# Nanobody mutations against a Kribbella RimI-like enzyme

The target was the ribosomal protein S18 acetylase RimI-like enzyme from Kribbella.

Target sequence: MNVREATEADVDTAVDTLTQALVDYPMTRACLDPDGYVERLTQYHRLFLTGIGLPHGGVWVTDDVSAVAIWFPPGLPADVFARHSAAFEELTGSRTALTAEYAKAIALFHPRDPFWLLALAAVHPDRQRQGLGRAVIAPGLATADAAHSPAFVETQDPANVGFYESLGFTVIAELELPHRGPMHYAMYRAADQAGL

Starting nanobody, numbered sequentially: EVQLVESGGGLVQPGGSLTLSCAASGFTLSNYVMAWYRQAPGKKRELVAGITDGGSTFYMDSVKGRFTISRDNAKNSVYLQMNSLRAEDTAVYYCARYDVFPGLPFIAFPSWGQGTLVTVSS

Predicted starting complex, target first:
């Protein structure tokens, strides 16, 4: 299975892959309005992919789009994200105040120096445990290494920590999110990890 | 126009104390997560201490028990009280304001001040 950059033709399948893989993800369950949750999650991934990922990031997929990784380069201006704020807040709905508290709690643990952000990654549930996650993430890691840049990822599923550690990330912060929320892990990969 | 102006840096002997101030203008400080960062010569900028809009605080391990971050919302200011200073605390100290996006909680943008130099040396 080859990994390639995504195009607009991949959007519908990529949104389905992300949505099926992340339907029970602790952060999305906490942050999206539970009324019509699956529809909101689908729209969230579509807005994220079409509004931000494809125009401004590096989006990688397997040929069948059963794995998706979305990377953001260092230095994207705030307006890239801010222009979509109202649309994302419509999807969080009744959870917008809670999501704001989560955002504030984790903001202090974002690295200060420029980094490549692994913003989303998922493998379709029917294709998991076949090495596709590592494969689809690898091009962004290679890009970061070529630029002598660190990489950063966050997860709220402790099962993902070992996987990201195998890619050279280390936990730099962990905390329980407010109001008995999920655990949060901030993970950092130092520059020049390639070829270890 | 958002501005953060740090002050209170200077030369101090090991074991001494300094209070850094960050005066904010162009926004209401009480609505924001605020932080102090530092950058030593040849090093990357690192988080020293943070304070949420609700008053919860965070400290890096090497400064816990020696440094205290506080806010005075009436004066639109954040402070860093630094006690028991060590040579390793020598750095430019920066005040930061964090902008966050509720629908994108993994995305945060700091706005920075100009910095104030702290030199700890005998």
């Amino acid at each position: 299975m080859n990994v390639r950059e995504a195009t607009e033709a991949d959007v519908d399948t990529a949104v389905d892959t992300l949505t099926q893989a992340l339907v029970d993800y602790p952060m999305t369950r906490a942050c999206l309005d539970p009324d019509g949750y699956v529809e909101r999650l689908t729209q969230y991934h579509r807005l994220f992919l079409t509004g931000i990922g494809l125009p401004h990031g590096g989006v990688w997929v397997t040929d069948d789009v059963s794995a998706v990784a979305i990377w953001f380069p260092p230095g994207l201006p705030a307006d890239v994200f801010a222009r979509h704020s109202a649309a994302f807040e419509e999807l969080t709905g009744s959870r917008t105040a809670l999501t704001a508290e989560y955002a504030k709690a984790i903001a202090l643990f974002h690295p200060r120096d420029p980094f490549w952000l692994l913003a989303l990654a998922a493998v379709h549930p029917d294709r998991q445990r076949q090495g596709l996650g590592r494969a689809v993430i690898a091009p962004g890691l290679a890009t970061a290494d070529a630029a002598h840049s660190p990489a950063f990822v966050e997860t709220q599923d402790p099962a993902n920590v070992g996987f990201y550690e195998s890619l050279g990330f280390t936990v730099i912060a962990e905390l329980e999110l407010p109001h008995r929320g999920p655990m949060h892990y901030a993970m950092y990969r130092a520059a020049d990890q390639a070829g270890l | 126009e958002v501005q953060l102006v740090e002050s209170g840096g200077g030369l101090v002997q090991p074991g001494g104390s300094l209070t850094l101030s960050c005066a904010a203008s162009g926004f209401t400080l009480s609505n924001y997560v605020m932080a102090w960062y530092r950058q030593a010569p040849g090093k990357k900028r690192e988080l020293v201490a943070g304070i949420t809009d609700g008053g919860s605080t965070f400290y890096m391990d090497s400064v816990k028990g020696r440094f205290t971050i506080s806010r005075d919302n009436a004066k639109n200011s954040v402070y860093l009280q630094m006690n028991s200073l060590r040579a390793e605390d020598t750095a430019v100290y920066y005040c930061a304001r964090y902008d966050v996006f509720p629908g994108l909680p993994f995305i945060a943008f700091p706005s920075w001040g100009q910095g104030t130099l702290v030199t700890v040396s005998s």

All structures and binding outcomes here were predicted by computation, and none was measured.

## Design 1: Pro105Ser

Pro105, in the binder's CDR3, rested against target Met27 and Ala103. With serine there, predicted affinity was far lower, and the starting sequence remained the baseline. The mutant could not be placed reliably on the target, so no contacts explained the drop. Proline's rigid ring may have supported this version of the loop.

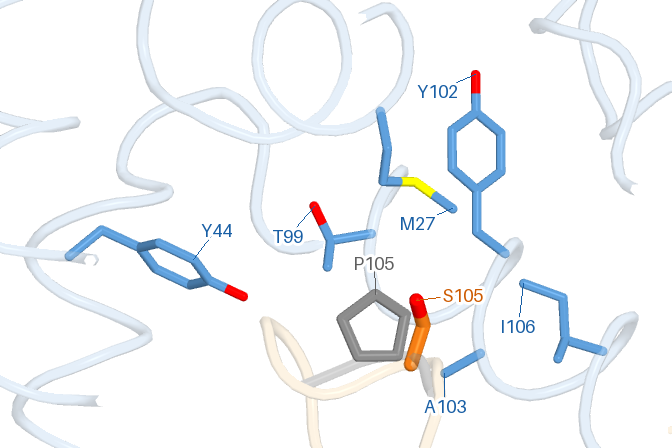
Pro105Ser, with the old side chain in gray, the new one in orange and target residues, including Met27 and Ala103, in blue. Dashes in these pictures mark polar contacts in a single prediction; a bond that most other predictions lack is treated as absent in the text.

## Design 2: Tyr98Leu

CDR3 Tyr98 lay against Ala107 and Leu108 on a target helix. Leucine was predicted to boost binding, and this design became the baseline. Leu98 kept both partners, although binder Phe101 lost target Phe81. A smaller aliphatic side chain probably fitted this nonpolar patch more easily than a ring.

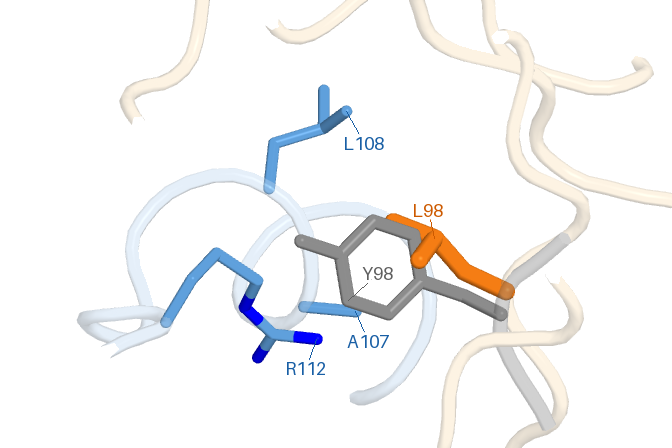
Tyr98Leu beside target Ala107, Leu108 and Arg112.

## Design 3: Leu98Tyr + Phe101Pro

In CDR3, Leu98 touched target Ala107 and Leu108, while Phe101 touched target Ala78 and Ala82. Restoring tyrosine at 98 and placing proline at 101 gave much lower predicted affinity than the baseline. Tyr98 held only Ala107, and Pro101 merely grazed target Phe81, Ala82 and Ser85. The reversion undid the earlier gain, and losing the Phe101 ring probably added to the cost.

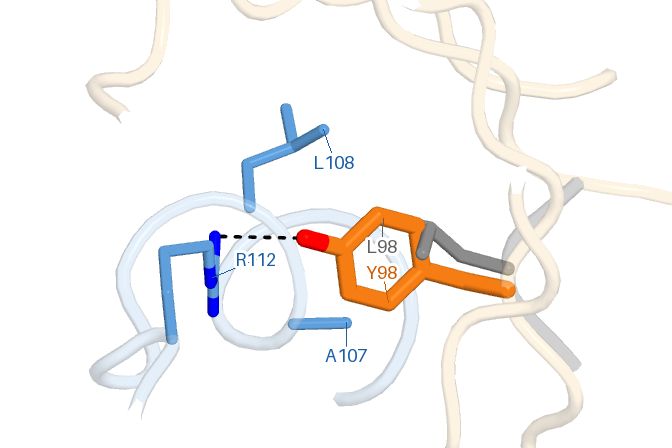
Leu98Tyr with target Ala107, Leu108 and Arg112.

## Design 4: Gly50Arg

Gly50 in CDR2 made only glancing contact with target Leu108. Arginine was predicted to diminish binding sharply. No dependable model of the complex emerged, though a long, charged side chain may have been hard to accommodate beside that leucine.

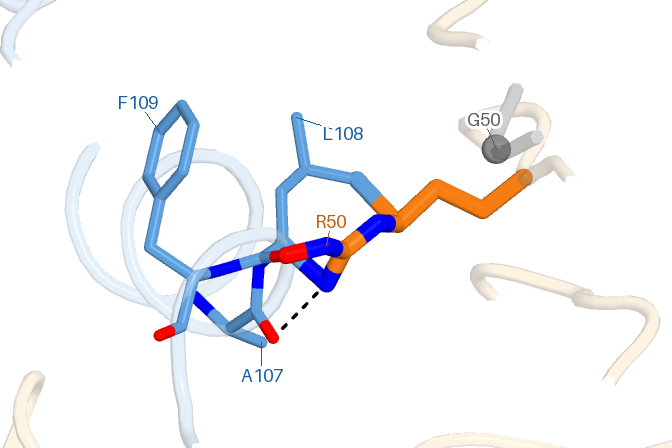
Gly50Arg near target Ala107, Leu108 and Phe109.

## Design 5: Val100Leu + Phe101Ser

CDR3 Val100 sat against target Ala103 and Lys104, and its neighbor Phe101 against target Ala78 and Ala82. The double mutant had lower predicted affinity. Leu100 kept valine's partners, Ser101 met target Phe81, and binder Pro102 gained target Phe81, Ala82 and Ser85, but binder Leu104 lost target Phe88. Removing the ring at 101 was again a plausible cause, although neither mutation was tested alone.

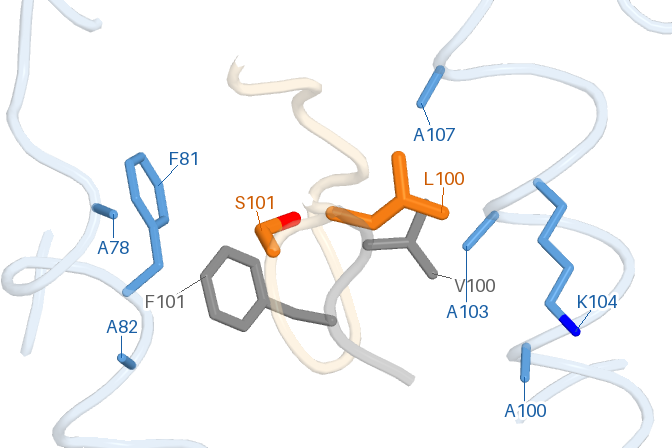
Val100Leu + Phe101Ser among target Ala78, Phe81, Ala82, Ala103 and Lys104.

## Design 6: Phe109Glu

The binder's Phe109, in CDR3, covered target Pro77, Ala78 and Phe81. Glutamate lowered predicted affinity. It left that patch and only brushed target Arg112, while binder Ile107 and Ala108 also lost contacts. A marginal approach to a positive charge apparently could not replace the ring's hydrophobic packing.

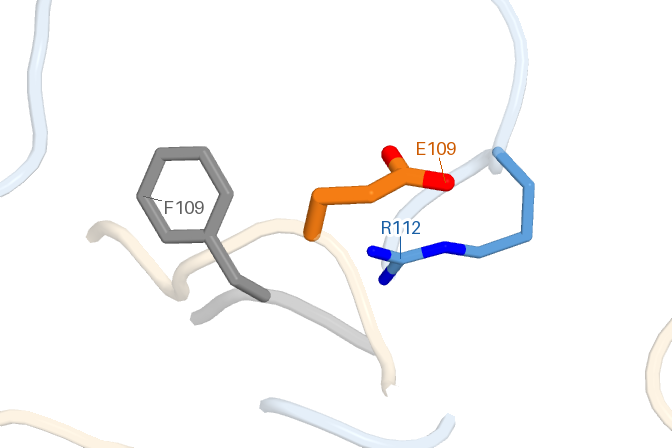
Phe109Glu near target Arg112, with the old binder superimposed on the new pose.

## Design 7: Asp53Ser

Asp53 in CDR2 leaned on target Lys104 and formed a salt bridge with it. Predicted affinity was far lower with serine, which scarcely reached the lysine. Serine is short and uncharged, so the missing charge pair was the likely reason.

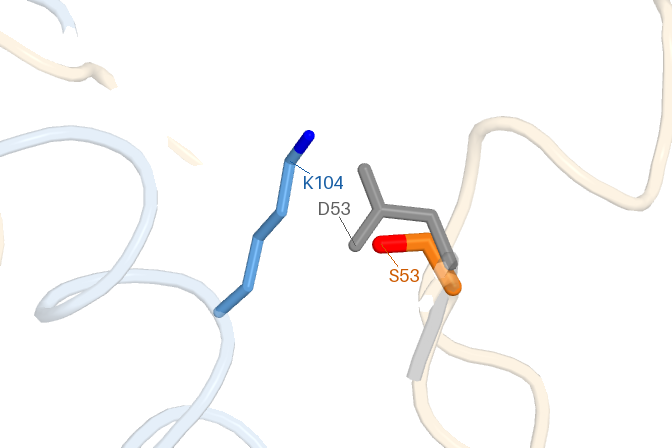
Asp53Ser opposite target Lys104.

## Design 8: Leu98Phe

Binder Leu98, resting on target Ala107 and Leu108, was changed to phenylalanine. The mutation was predicted to diminish binding. Phe98 kept both partners and other CDR3 residues gained some, so the contacts did not explain the result. With tyrosine also trailing leucine, the site seemed to suit an aromatic ring less well.

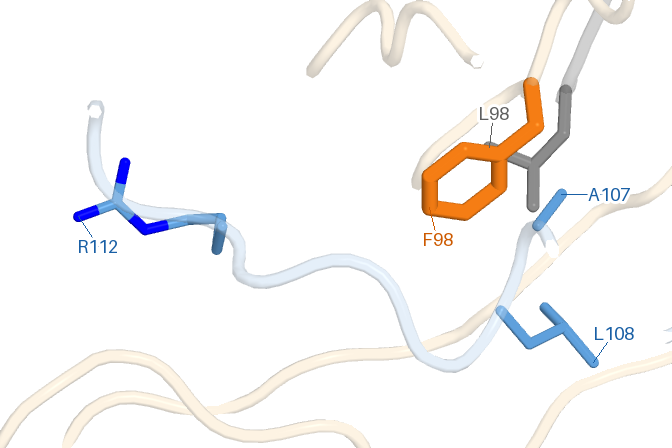
Leu98Phe alongside target Ala107, Leu108 and Arg112.

## Design 9: Leu104Gln + Ala108Val

CDR3 Leu104 contacted target Phe81 and Phe88, and binder Ala108 contacted target Ala107. Together, the mutations made predicted affinity much lower. Gln104 lay instead against target Tyr44 and Leu120, hydrogen bonding to Tyr44 through its backbone, while Val108 kept Ala107 and added target His110. A polar amide was probably a poor match for leucine's aromatic surroundings, but the valine could also have contributed.

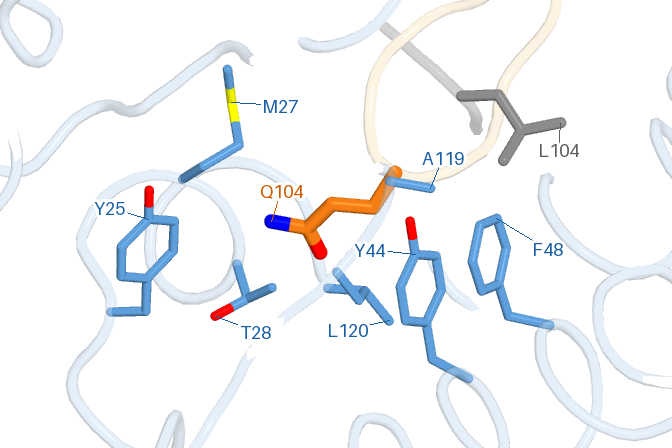
Leu104Gln near target Tyr44, Phe48 and Leu120, with the old binder overlaid on the new pose.

## Design 10: Pro105Ser

In the baseline carrying Leu98, binder Pro105 touched target Ala103. Serine here gave higher predicted affinity and was carried forward. Ser105 lay against Phe72 on a target strand, and binder Leu104 gained target Leu47 and His84 while losing Phe88. A freer backbone may have let CDR3 settle differently. The same mutation had been strongly disfavored alongside Tyr98, so its predicted effect depended on the residue at 98.

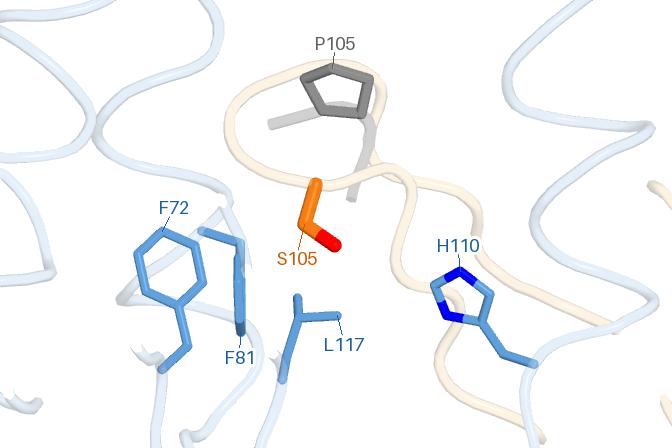
Pro105Ser with target Phe72, Phe81, His110 and Leu117, the old binder aligned to the new pose.

## Design 11: Ile107Phe

Ile107 in CDR3 rested on target Phe81. Relative to the new baseline, phenylalanine was predicted to diminish binding. The ring kept Phe81 and also reached target Phe72 and Leu117, so lost contacts were not the explanation. Its bulk may have strained the loop's fit.

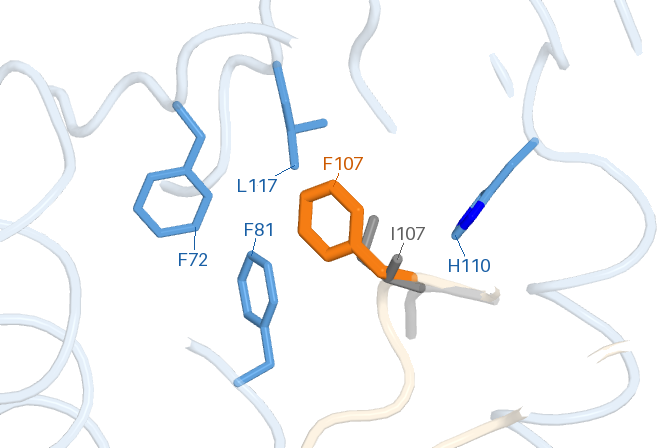
Ile107Phe among target Phe72, Phe81, His110 and Leu117.

## Design 12: Phe58Tyr + Leu104Phe

CDR2 Phe58 touched target Ala105, Leu108, Phe109 and Leu175, while CDR3 Leu104 sat among target Leu47, Phe48, Ile52 and His84. The pair of mutations was predicted to boost binding, and both entered the baseline. Tyr58 had unchanged partners, whereas Phe104 kept leucine's and added target Phe72, Phe81 and Phe88. Better filling of this aromatic pocket was the likelier explanation, although no design separated the two mutations.

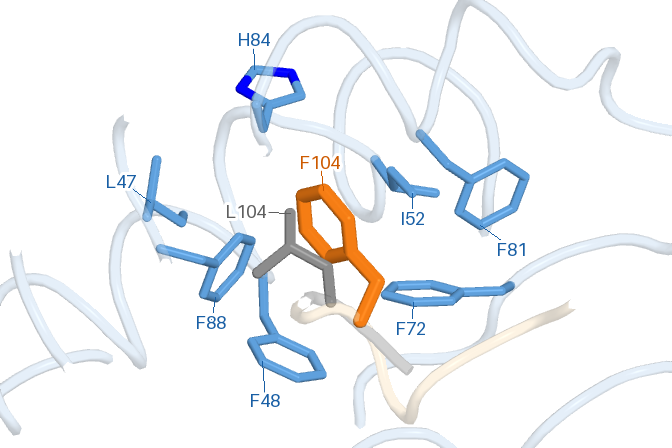
Leu104Phe amid target Leu47, Phe48, Ile52, Phe72, Phe81, His84 and Phe88.

## Design 13: Phe109Glu

Binder Phe109 still lay over target Pro77, Ala78 and Phe81. With glutamate, predicted affinity was lower on this baseline too. Glu109 hardly reached target Arg112, and binder Phe106 lost target Thr99 and Ala103. Gains elsewhere in CDR3 seemingly did not make up for uncovering the nonpolar patch.

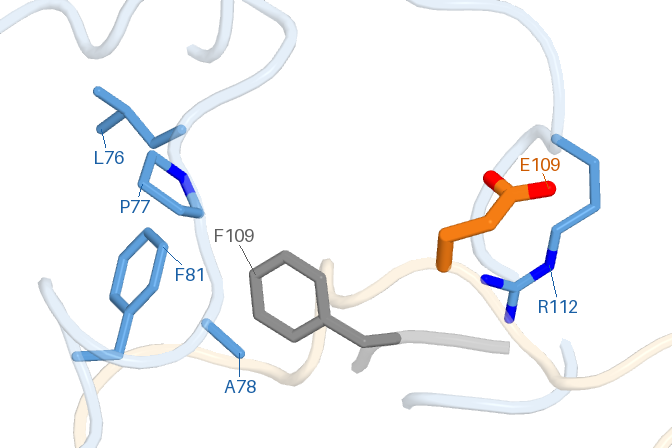
Phe109Glu beside target Pro77, Ala78, Phe81 and Arg112.

## Design 14: Gly50Asp

Binder Gly50, just within reach of target Leu108, was replaced by aspartate. This was predicted to diminish binding greatly, and the nanobody's placement became uncertain. Since both charges had now fared badly, the likely problem was lack of room or burial of a charge of either sign.

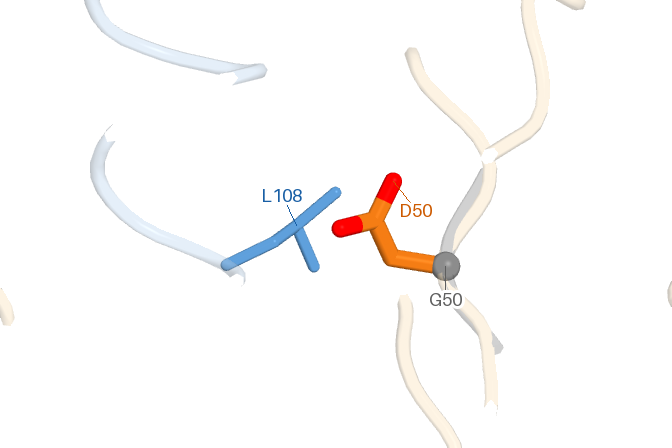
Gly50Asp near target Leu108, with the mutant superimposed on the earlier design's pose.

## Design 15: Pro102Glu

Pro102 in CDR3 contacted Ser85 and Glu89 on a target helix. Glutamate left predicted affinity about the same and was not kept. Glu102 touched target Ala100 instead, and binder Phe101 gained target Phe81, so the gains and losses may have balanced.

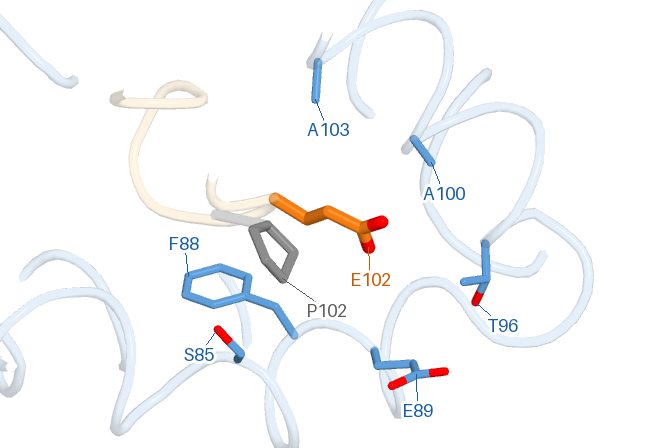
Pro102Glu with target Ser85, Glu89 and Ala100.

## Design 16: Pro110Leu

CDR3 Pro110 only skimmed target Arg112. Predicted affinity was essentially unchanged with leucine, and the baseline stood. Leu110 made fuller contact with Arg112, but binder Asp53 lost its close packing against target Lys104, perhaps offsetting any benefit.

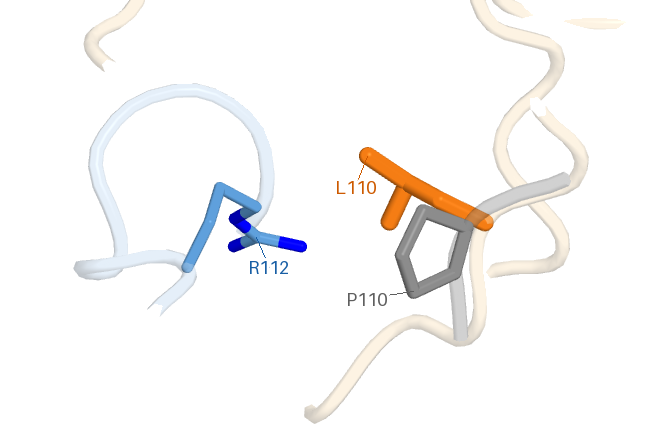
Pro110Leu next to target Arg112.

## Design 17: Phe109Tyr

Binder Phe109, on target Pro77, Ala78 and Phe81, was changed to tyrosine. The mutation made no clear difference to predicted affinity and was not adopted. Tyr109 preserved the packing and added a hydrogen bond to the backbone of target Leu76. The ring appeared to matter most, with the new bond perhaps only repaying the hydroxyl's lost bonds to water.

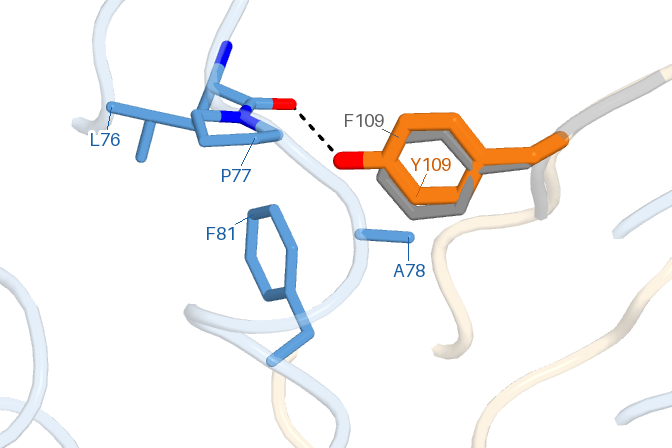
Phe109Tyr against target Leu76, Pro77, Ala78 and Phe81.

## Final sequence: Phe58Tyr + Tyr98Leu + Leu104Phe + Pro105Ser

Design 12 was the best overall, with far higher predicted affinity than the starting nanobody and a confidently modelled interface.

Final sequence: EVQLVESGGGLVQPGGSLTLSCAASGFTLSNYVMAWYRQAPGKKRELVAGITDGGSTYYMDSVKGRFTISRDNAKNSVYLQMNSLRAEDTAVYYCARLDVFPGFSFIAFPSWGQGTLVTVSS

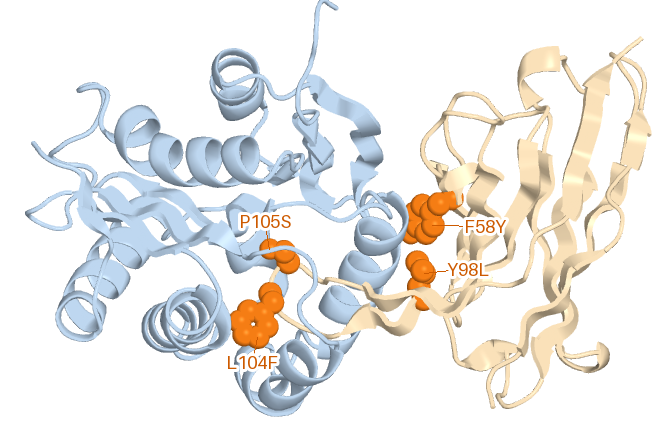
The whole final complex, with the target in pale blue, the binder in pale orange and side chains that differ from the start as orange spheres.

## What the predictions favored

The predictions favored a largely hydrophobic CDR3. In the best design, binder Phe104 filled the pocket lined by target Leu47, Phe48, Ile52, Phe72, Phe81, His84 and Phe88. Binder position 109 did best with phenylalanine or tyrosine over target Pro77, Ala78 and Phe81. Larger was not always better, since leucine at 98 and isoleucine at 107 both outperformed aromatic replacements. Serine at 105 helped alongside Leu98 but not Tyr98.

Outside CDR3, the models favored binder Asp53 paired with target Lys104, and glycine at 50 beside target Leu108. The ring at binder position 58 covered target Leu108 and Phe109, while framework Tyr37 and Trp112, never varied, lay against target Arg112. Binder positions 102 and 110 tolerated the substitutions tried.

The predictions argued against charged side chains at binder position 50, glutamate at 109 and loss of the salt bridge at 53. On the weaker evidence of double mutants, they also discouraged a polar residue at 104 and removal of the ring at 101.